Substitutions in an antibody against a PepSY domain protein

The target is a PepSY domain-containing protein from Bacillota, possibly just one domain of it: MICPFCNLWDGYWRQYRINTETAIQNALQRVPGQVLRVEMDVEDGLLVYEIHIRTTNGMVYEVTIDANTGEILEVDRQDD

The starting antibody Fv, numbered sequentially along each chain, is: VH: QITLKESGPTLVKPTQTLTLTCTFSGFSLSTVPGLDSWIRQPPGKALEWLASIFFKRDKFYNPSLKSRLTVTKDTSKNQVVLTMTNMDPVDTATYYCARADRGYFAYWGQGTLVTVSS VL: DIQMTQSPSSLSTSVGDRVTITCRASQDISYYLAWYQQKPGKAPKLLIYDADSLESGVASRFSGSGSGTDFTFTISSLQPEDVATYFCQQRYDLPLTFGQGTKLEIK

Every structure and every effect on binding described here is a computational prediction rather than a measurement.

Is the effect of light-chain R91V on affinity positive, negative, or null? Negative, by prediction. R91 hydrogen-bonds to the backbone of target W13 and Y16, and the mutant has no reliable binding pose. A short valine side chain cannot donate those bonds, which probably explains the loss. The starting design remains the current lead.

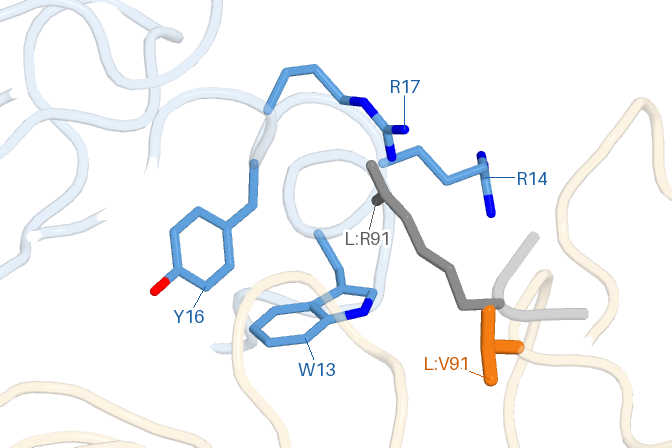
Light-chain R91V is shown with the old side chain in gray, the new one in orange, and target W13, R14, Y16 and R17 in blue. Dashes in these pictures mark polar contacts in a single prediction; the text follows the consensus of the predictions, so the two can differ.

Should heavy-chain V32P be avoided? Not necessarily; it is predicted to be about neutral. V32 has no steady contact with the target, and the proline only grazes target W13 and Y16, in a different binding pose. The substitution is not kept.

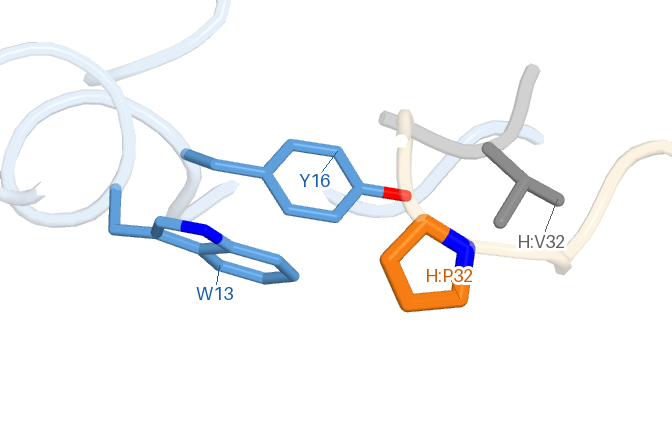
Heavy-chain V32P is shown with target W13 and Y16, the old binder laid onto the new pose.

Is the mutant with light-chain Y31Q and D93W a gain or a loss for binding? Seemingly a loss, as modelled. Y31 hydrogen-bonds to and rests against target R17, while D93 forms a salt bridge with target R14. The mutant cannot be placed with confidence, perhaps because both arginines lose a partner at once. The current lead stands.

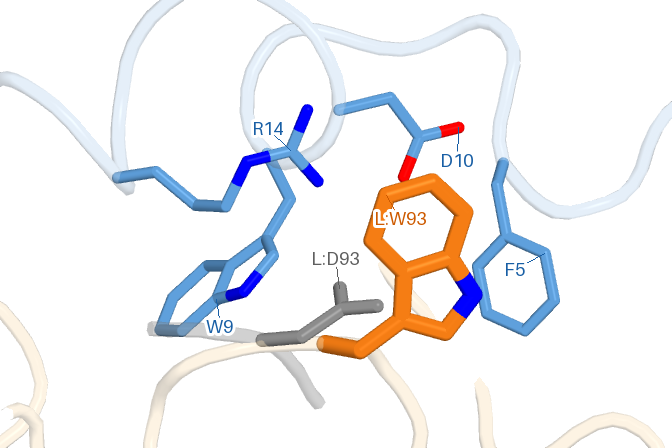
Light-chain D93W is shown with target F5, W9, D10 and R14.

Do heavy-chain P33Y and light-chain R91Y and Y92E together have a positive, negative, or null effect? The computed effect is negative. P33 lies against target V38 and M40, R91 bonds to the target backbone, and Y92 contacts target R14. No dependable pose emerges, and the mutant is dropped. Losing R91 may be enough, but the three effects cannot be separated.

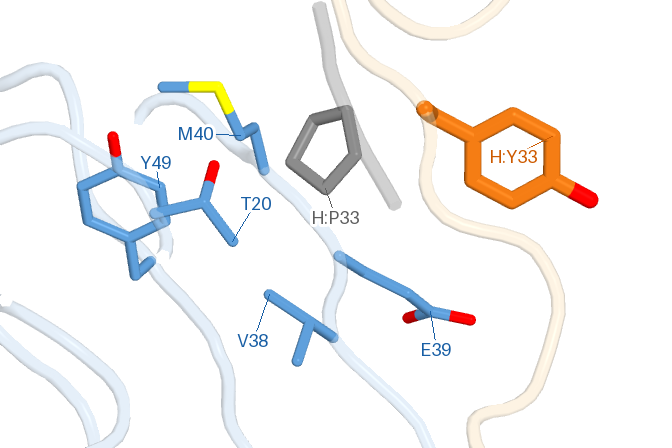
Heavy-chain P33Y is shown with target V38, E39, M40 and Y49.

Should heavy-chain F54N with light-chain Y92V be avoided? Yes, predicted binding drops. F54 sits against target W13 and M40, and Y92 against target R14. Exchanging both rings for smaller side chains plausibly removes useful contact surface, though the mutant's pose is too uncertain to show it. Neither is kept.

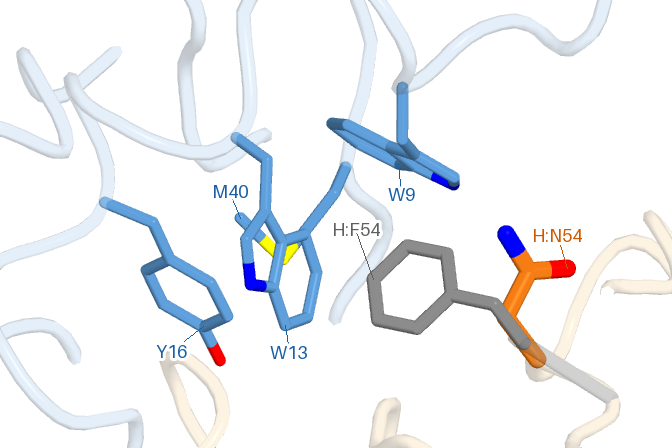
Heavy-chain F54N is laid onto the earlier pose, with target W9, W13, Y16 and M40.

Is light-chain Y32N a gain or a loss? Seemingly neither; the prediction is a wash. Y32 touches target R14 and hydrogen-bonds to its backbone, whereas asparagine makes no steady contact. Heavy-chain L35 and F54 also leave target W13, but light-chain R91 gains packing and a hydrogen bond there, which may compensate. The current lead is unchanged.

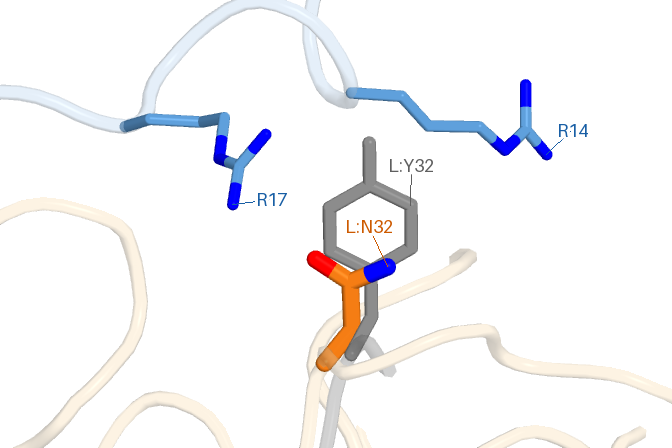
Light-chain Y32N is shown with target R14 and R17.

Is the effect of heavy-chain P33V and D58Q with light-chain L94G positive, negative, or null? Positive, in the model. V33 forms a backbone-to-backbone hydrogen bond with target V38 and nestles against target M40 and Y49. Valine has the backbone NH that proline lacks, so it may pair better with this target strand.

Position 58 moves from target L8 to F5, and G94 brushes target W9 where leucine had no steady contact. Heavy-chain D101 also gains a hydrogen bond to target T20. No one substitution can take the credit, and all three enter the current lead.

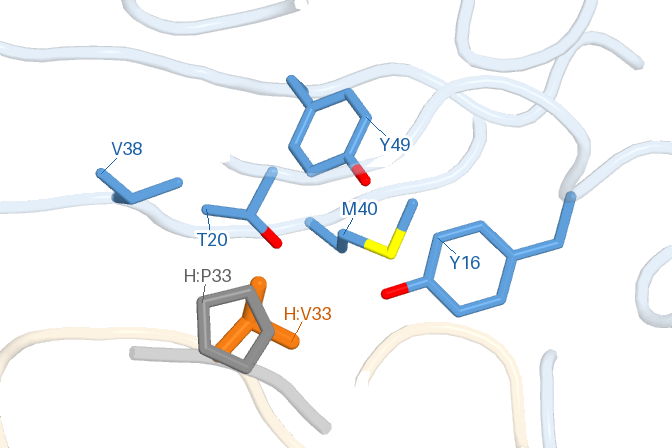
Heavy-chain P33V is shown with target V38, M40 and Y49.

Should heavy-chain F54W with Q58F be avoided? Yes, computed binding falls. Tryptophan keeps the contacts with target Y16 and M40 and trades target F5 for L8 and L47, while position 58 touches target F5 either way. These contacts do not explain the loss. The pair is set aside.

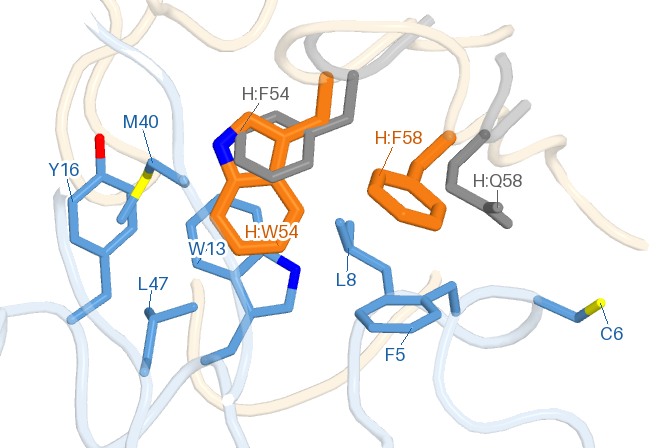
Heavy-chain F54W and Q58F are shown with target F5, L8, Y16, M40 and L47.

Are heavy-chain T31V, V33Y and Q58E together a gain or a loss? A predicted loss. T31 and V33 both make backbone hydrogen bonds with target V38, and both bonds disappear, although Y33 still touches target V38 and E39. Position 58 loses its contact with target F5. Weaker pairing with the strand is a plausible cause, and the current lead stays.

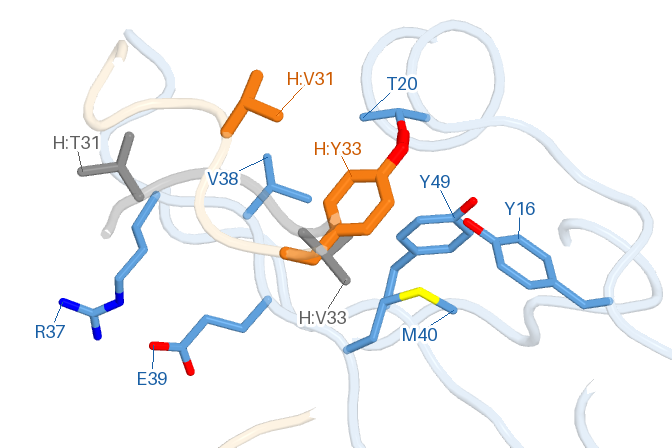
Heavy-chain V33Y and T31V are shown with target R37, V38, E39 and M40.

Is the effect of heavy-chain V33Y with light-chain L96Y positive, negative, or null? Strongly negative, by prediction. V33 fits against target M40 and Y49, and L96 against target W9. The mutant finds no convincing pose and is discarded. Tyrosine may be too bulky at either site, though neither is tested alone.

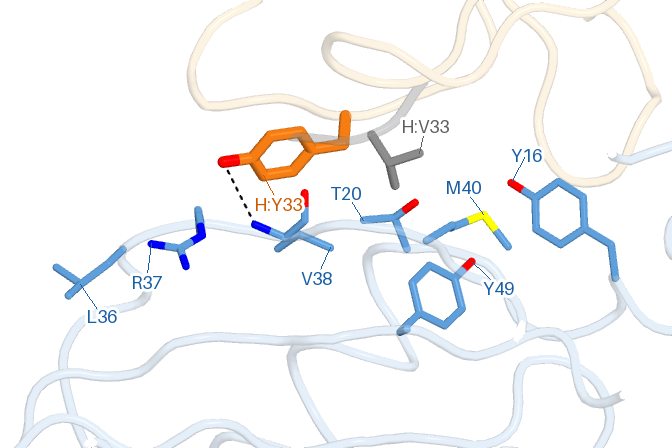
Heavy-chain V33Y is shown with target R37, V38, M40 and Y49.

Should heavy-chain F54T with light-chain G94W be avoided? Yes, modelled binding drops sharply. F54 contacts target F5, Y16 and M40, while G94 only skims target W9. With no trustworthy pose to inspect, one can only infer that threonine leaves a gap or tryptophan crowds its loop. Neither is carried forward.

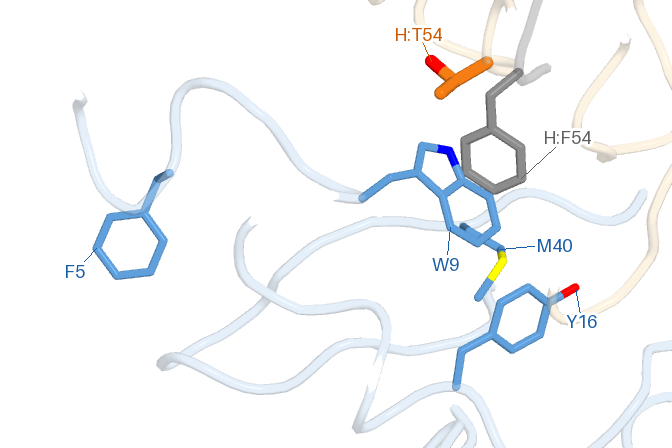
Heavy-chain F54T is shown with target F5, W9, Y16 and M40.

Is light-chain D93G a gain or a loss? Seemingly a large loss, as computed. In the current lead D93 has only glancing contact with target W9, W13 and R14, so contacts hardly explain why the mutant lacks a clear pose. Glycine may loosen the loop that carries light-chain R91 and Y92. The aspartate stays.

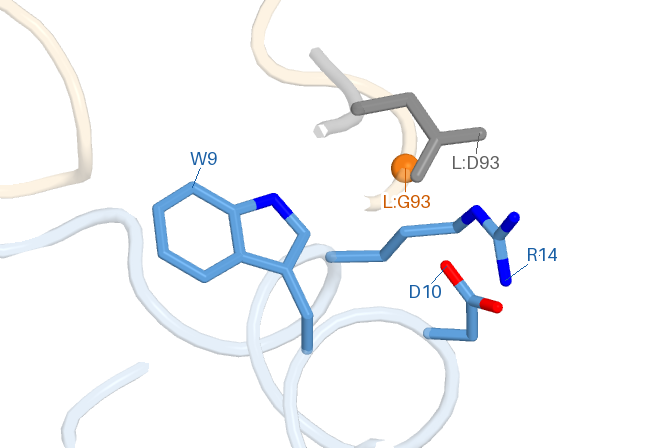
Light-chain D93G is shown with target W9, D10 and R14.

Is the effect of heavy-chain F54W with F60L positive, negative, or null? The predicted effect is positive. W54 retains target Y16 and M40 and exchanges target F5 for L8 and W13. Position 60 moves from target N7 and L8 to L8 and W9. Heavy-chain K56 gains a salt bridge with target D41, while heavy-chain V33 leaves target Y49.

Both substitutions join the current lead. Since F54W loses alongside Q58F, its partner substitution appears to matter.

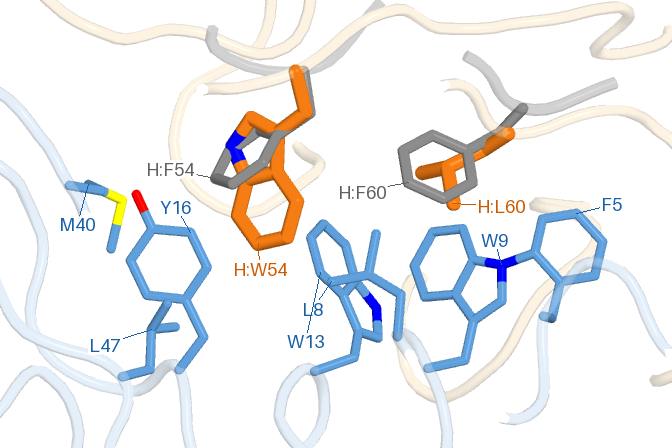
Heavy-chain F54W and F60L are shown with target L8, W9, W13, Y16 and M40.

Should heavy-chain F55N and Y61I with light-chain Y92D be avoided? Yes, binding is expected to drop. F55 covers target M40, D41 and L47, whereas asparagine scarcely reaches target E39. I61 adds only a faint touch on target N7. The pose shifts, and heavy-chain T31 and V33 lose their backbone bonds to target V38. A new salt bridge from D92 to target R14 apparently cannot make up the difference, and the current lead holds.

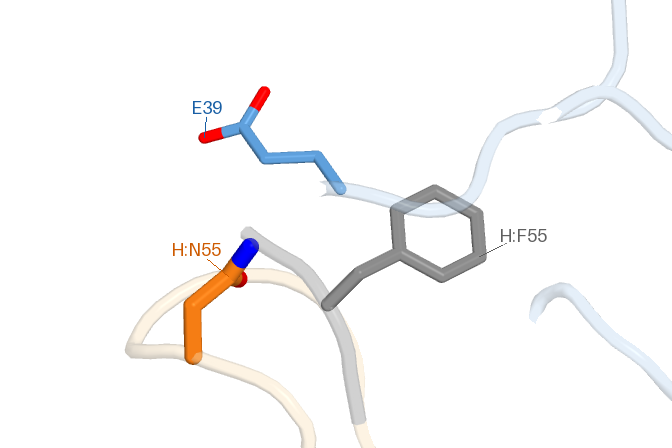
Heavy-chain F55N is shown with target E39, the old binder laid onto the new pose.

Are heavy-chain L60W and Y61E with light-chain R91K a gain or a loss? A modelled loss. Lysine preserves the bonds to the backbone of target W13 and Y16, position 60 trades target L8 for W13, and position 61 stays out of steady contact. The cost may lie elsewhere, since heavy-chain D101 loses its hydrogen bonds to target T20 and heavy-chain R102 leaves target Y16. None of the three is kept.

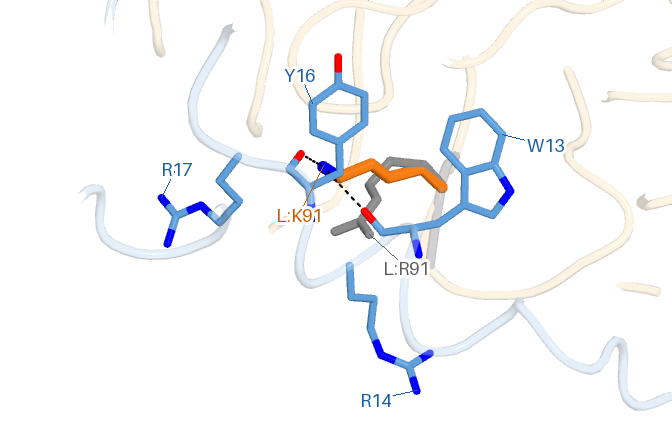
Light-chain R91K is shown with target W13, R14, Y16 and R17, the old binder laid onto the new pose.

Is the effect of light-chain Y32N on the current lead positive, negative, or null? Positive, by prediction. Y32 hydrogen-bonds to target R17 and the backbone of target R14, and asparagine gives up both, so any benefit seems indirect. Heavy-chain F55 gains contact with target V42 and the backbone of heavy-chain R102 bonds to target Y16, although light-chain R91 loses a bond to target W13. The substitution is adopted. It is neutral in the starting design, so its value depends on the surrounding sequence.

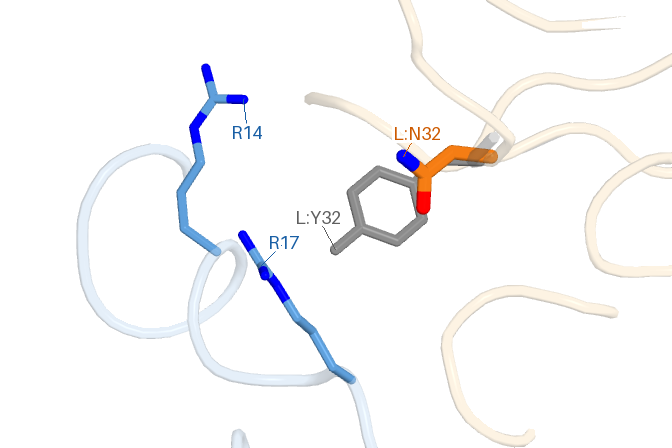
Light-chain Y32N is shown with target R14 and R17.

Should heavy-chain V32P with F105L be avoided? No, the pair boosts predicted binding. Where V32 only grazes target T20 and V38, proline rests on target E39 and makes a backbone-to-backbone hydrogen bond with target M40. L105 lightly touches target W13, where phenylalanine had no steady contact.

The pose shifts: heavy-chain T31 and V33 give up their bonds to target V38, heavy-chain W54 gains target W9 and Y12, and heavy-chain F55 also reaches W9. The new strand pairing and aromatic packing may outweigh what is lost. Both substitutions enter the current lead, with the credit unresolved.

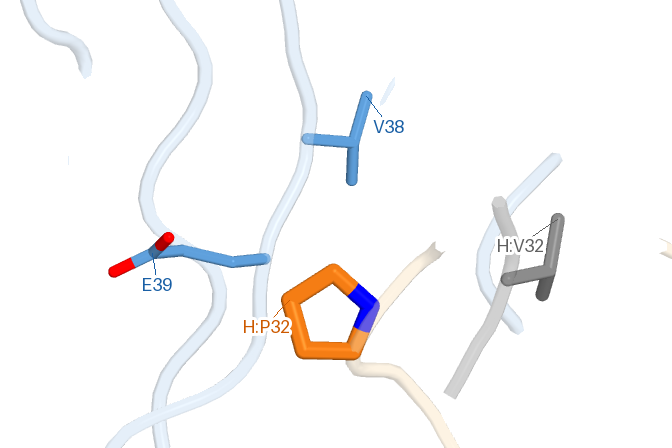
Heavy-chain V32P is shown with target V38 and E39, the old binder laid onto the new pose.

Is heavy-chain S52V with W54F a gain or a loss? Seemingly a large loss, in the prediction. W54 contacts target W9, Y12, W13, Y16 and L47, while S52 just reaches target W13. The mutant has no reliable pose and is rejected. Phenylalanine serves in earlier designs but may underfill this rearranged site, or valine may crowd it.

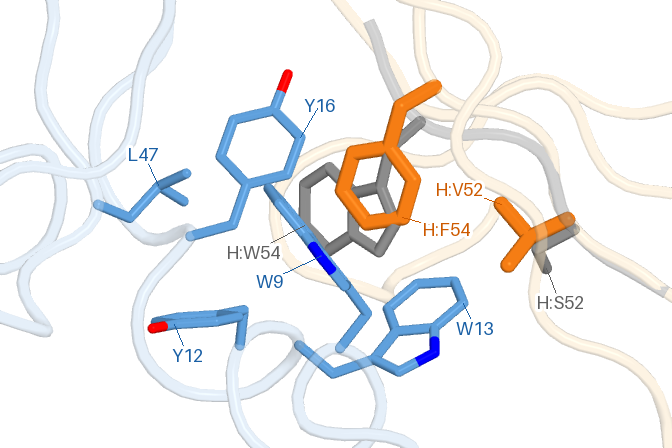
Heavy-chain W54F and S52V are laid onto the earlier pose, with target W9, Y12, W13, Y16 and L47.

The best design overall carries heavy-chain V32P, P33V, F54W, D58Q, F60L and F105L, and light-chain Y32N and L94G. It has a confidently modelled interface and is predicted to bind far better than the start. Its sequence is: VH: QITLKESGPTLVKPTQTLTLTCTFSGFSLSTPVGLDSWIRQPPGKALEWLASIWFKRQKLYNPSLKSRLTVTKDTSKNQVVLTMTNMDPVDTATYYCARADRGYLAYWGQGTLVTVSS VL: DIQMTQSPSSLSTSVGDRVTITCRASQDISYNLAWYQQKPGKAPKLLIYDADSLESGVASRFSGSGSGTDFTFTISSLQPEDVATYFCQQRYDGPLTFGQGTKLEIK

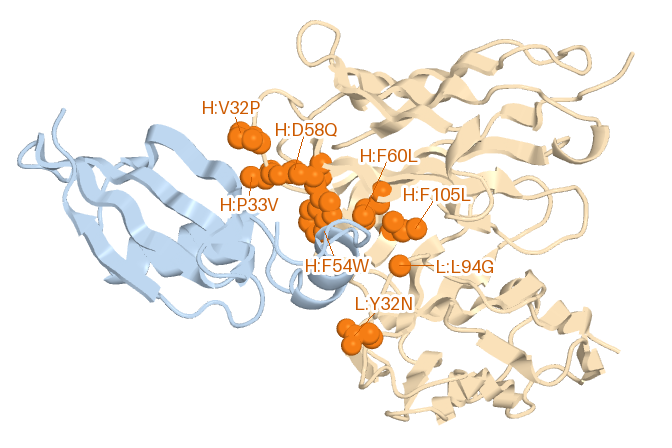
The whole final complex shows the target in pale blue, the binder in pale orange, and side chains that differ from the start as orange spheres.

Against this target, the predictions favor large aromatics at heavy-chain 54 and 55, covering the hydrophobic surface of target W9, Y12, W13, Y16, M40 and L47, with heavy-chain L60 alongside. Along the target strand from V38 to M40, they favor compact residues and backbone pairing, supplied by heavy-chain P32 and V33. On the target helix, they favor light-chain R91 bonding to the backbone of target W13 and Y16, light-chain Y92 against target R14, and aspartate retained at light-chain 93. Opposite charges complete the modelled interface: heavy-chain K56 meets target E39 and D41, and light-chain D50 meets target R17.

The predictions argue most directly against valine at light-chain 91 and glycine at light-chain 93. From combined substitutions only, they also disfavor tyrosine at heavy-chain 33 and small polar residues at heavy-chain 54 or 55. They favor asparagine over tyrosine at light-chain 32 only after other positions have changed, so a neutral substitution can be worth trying again.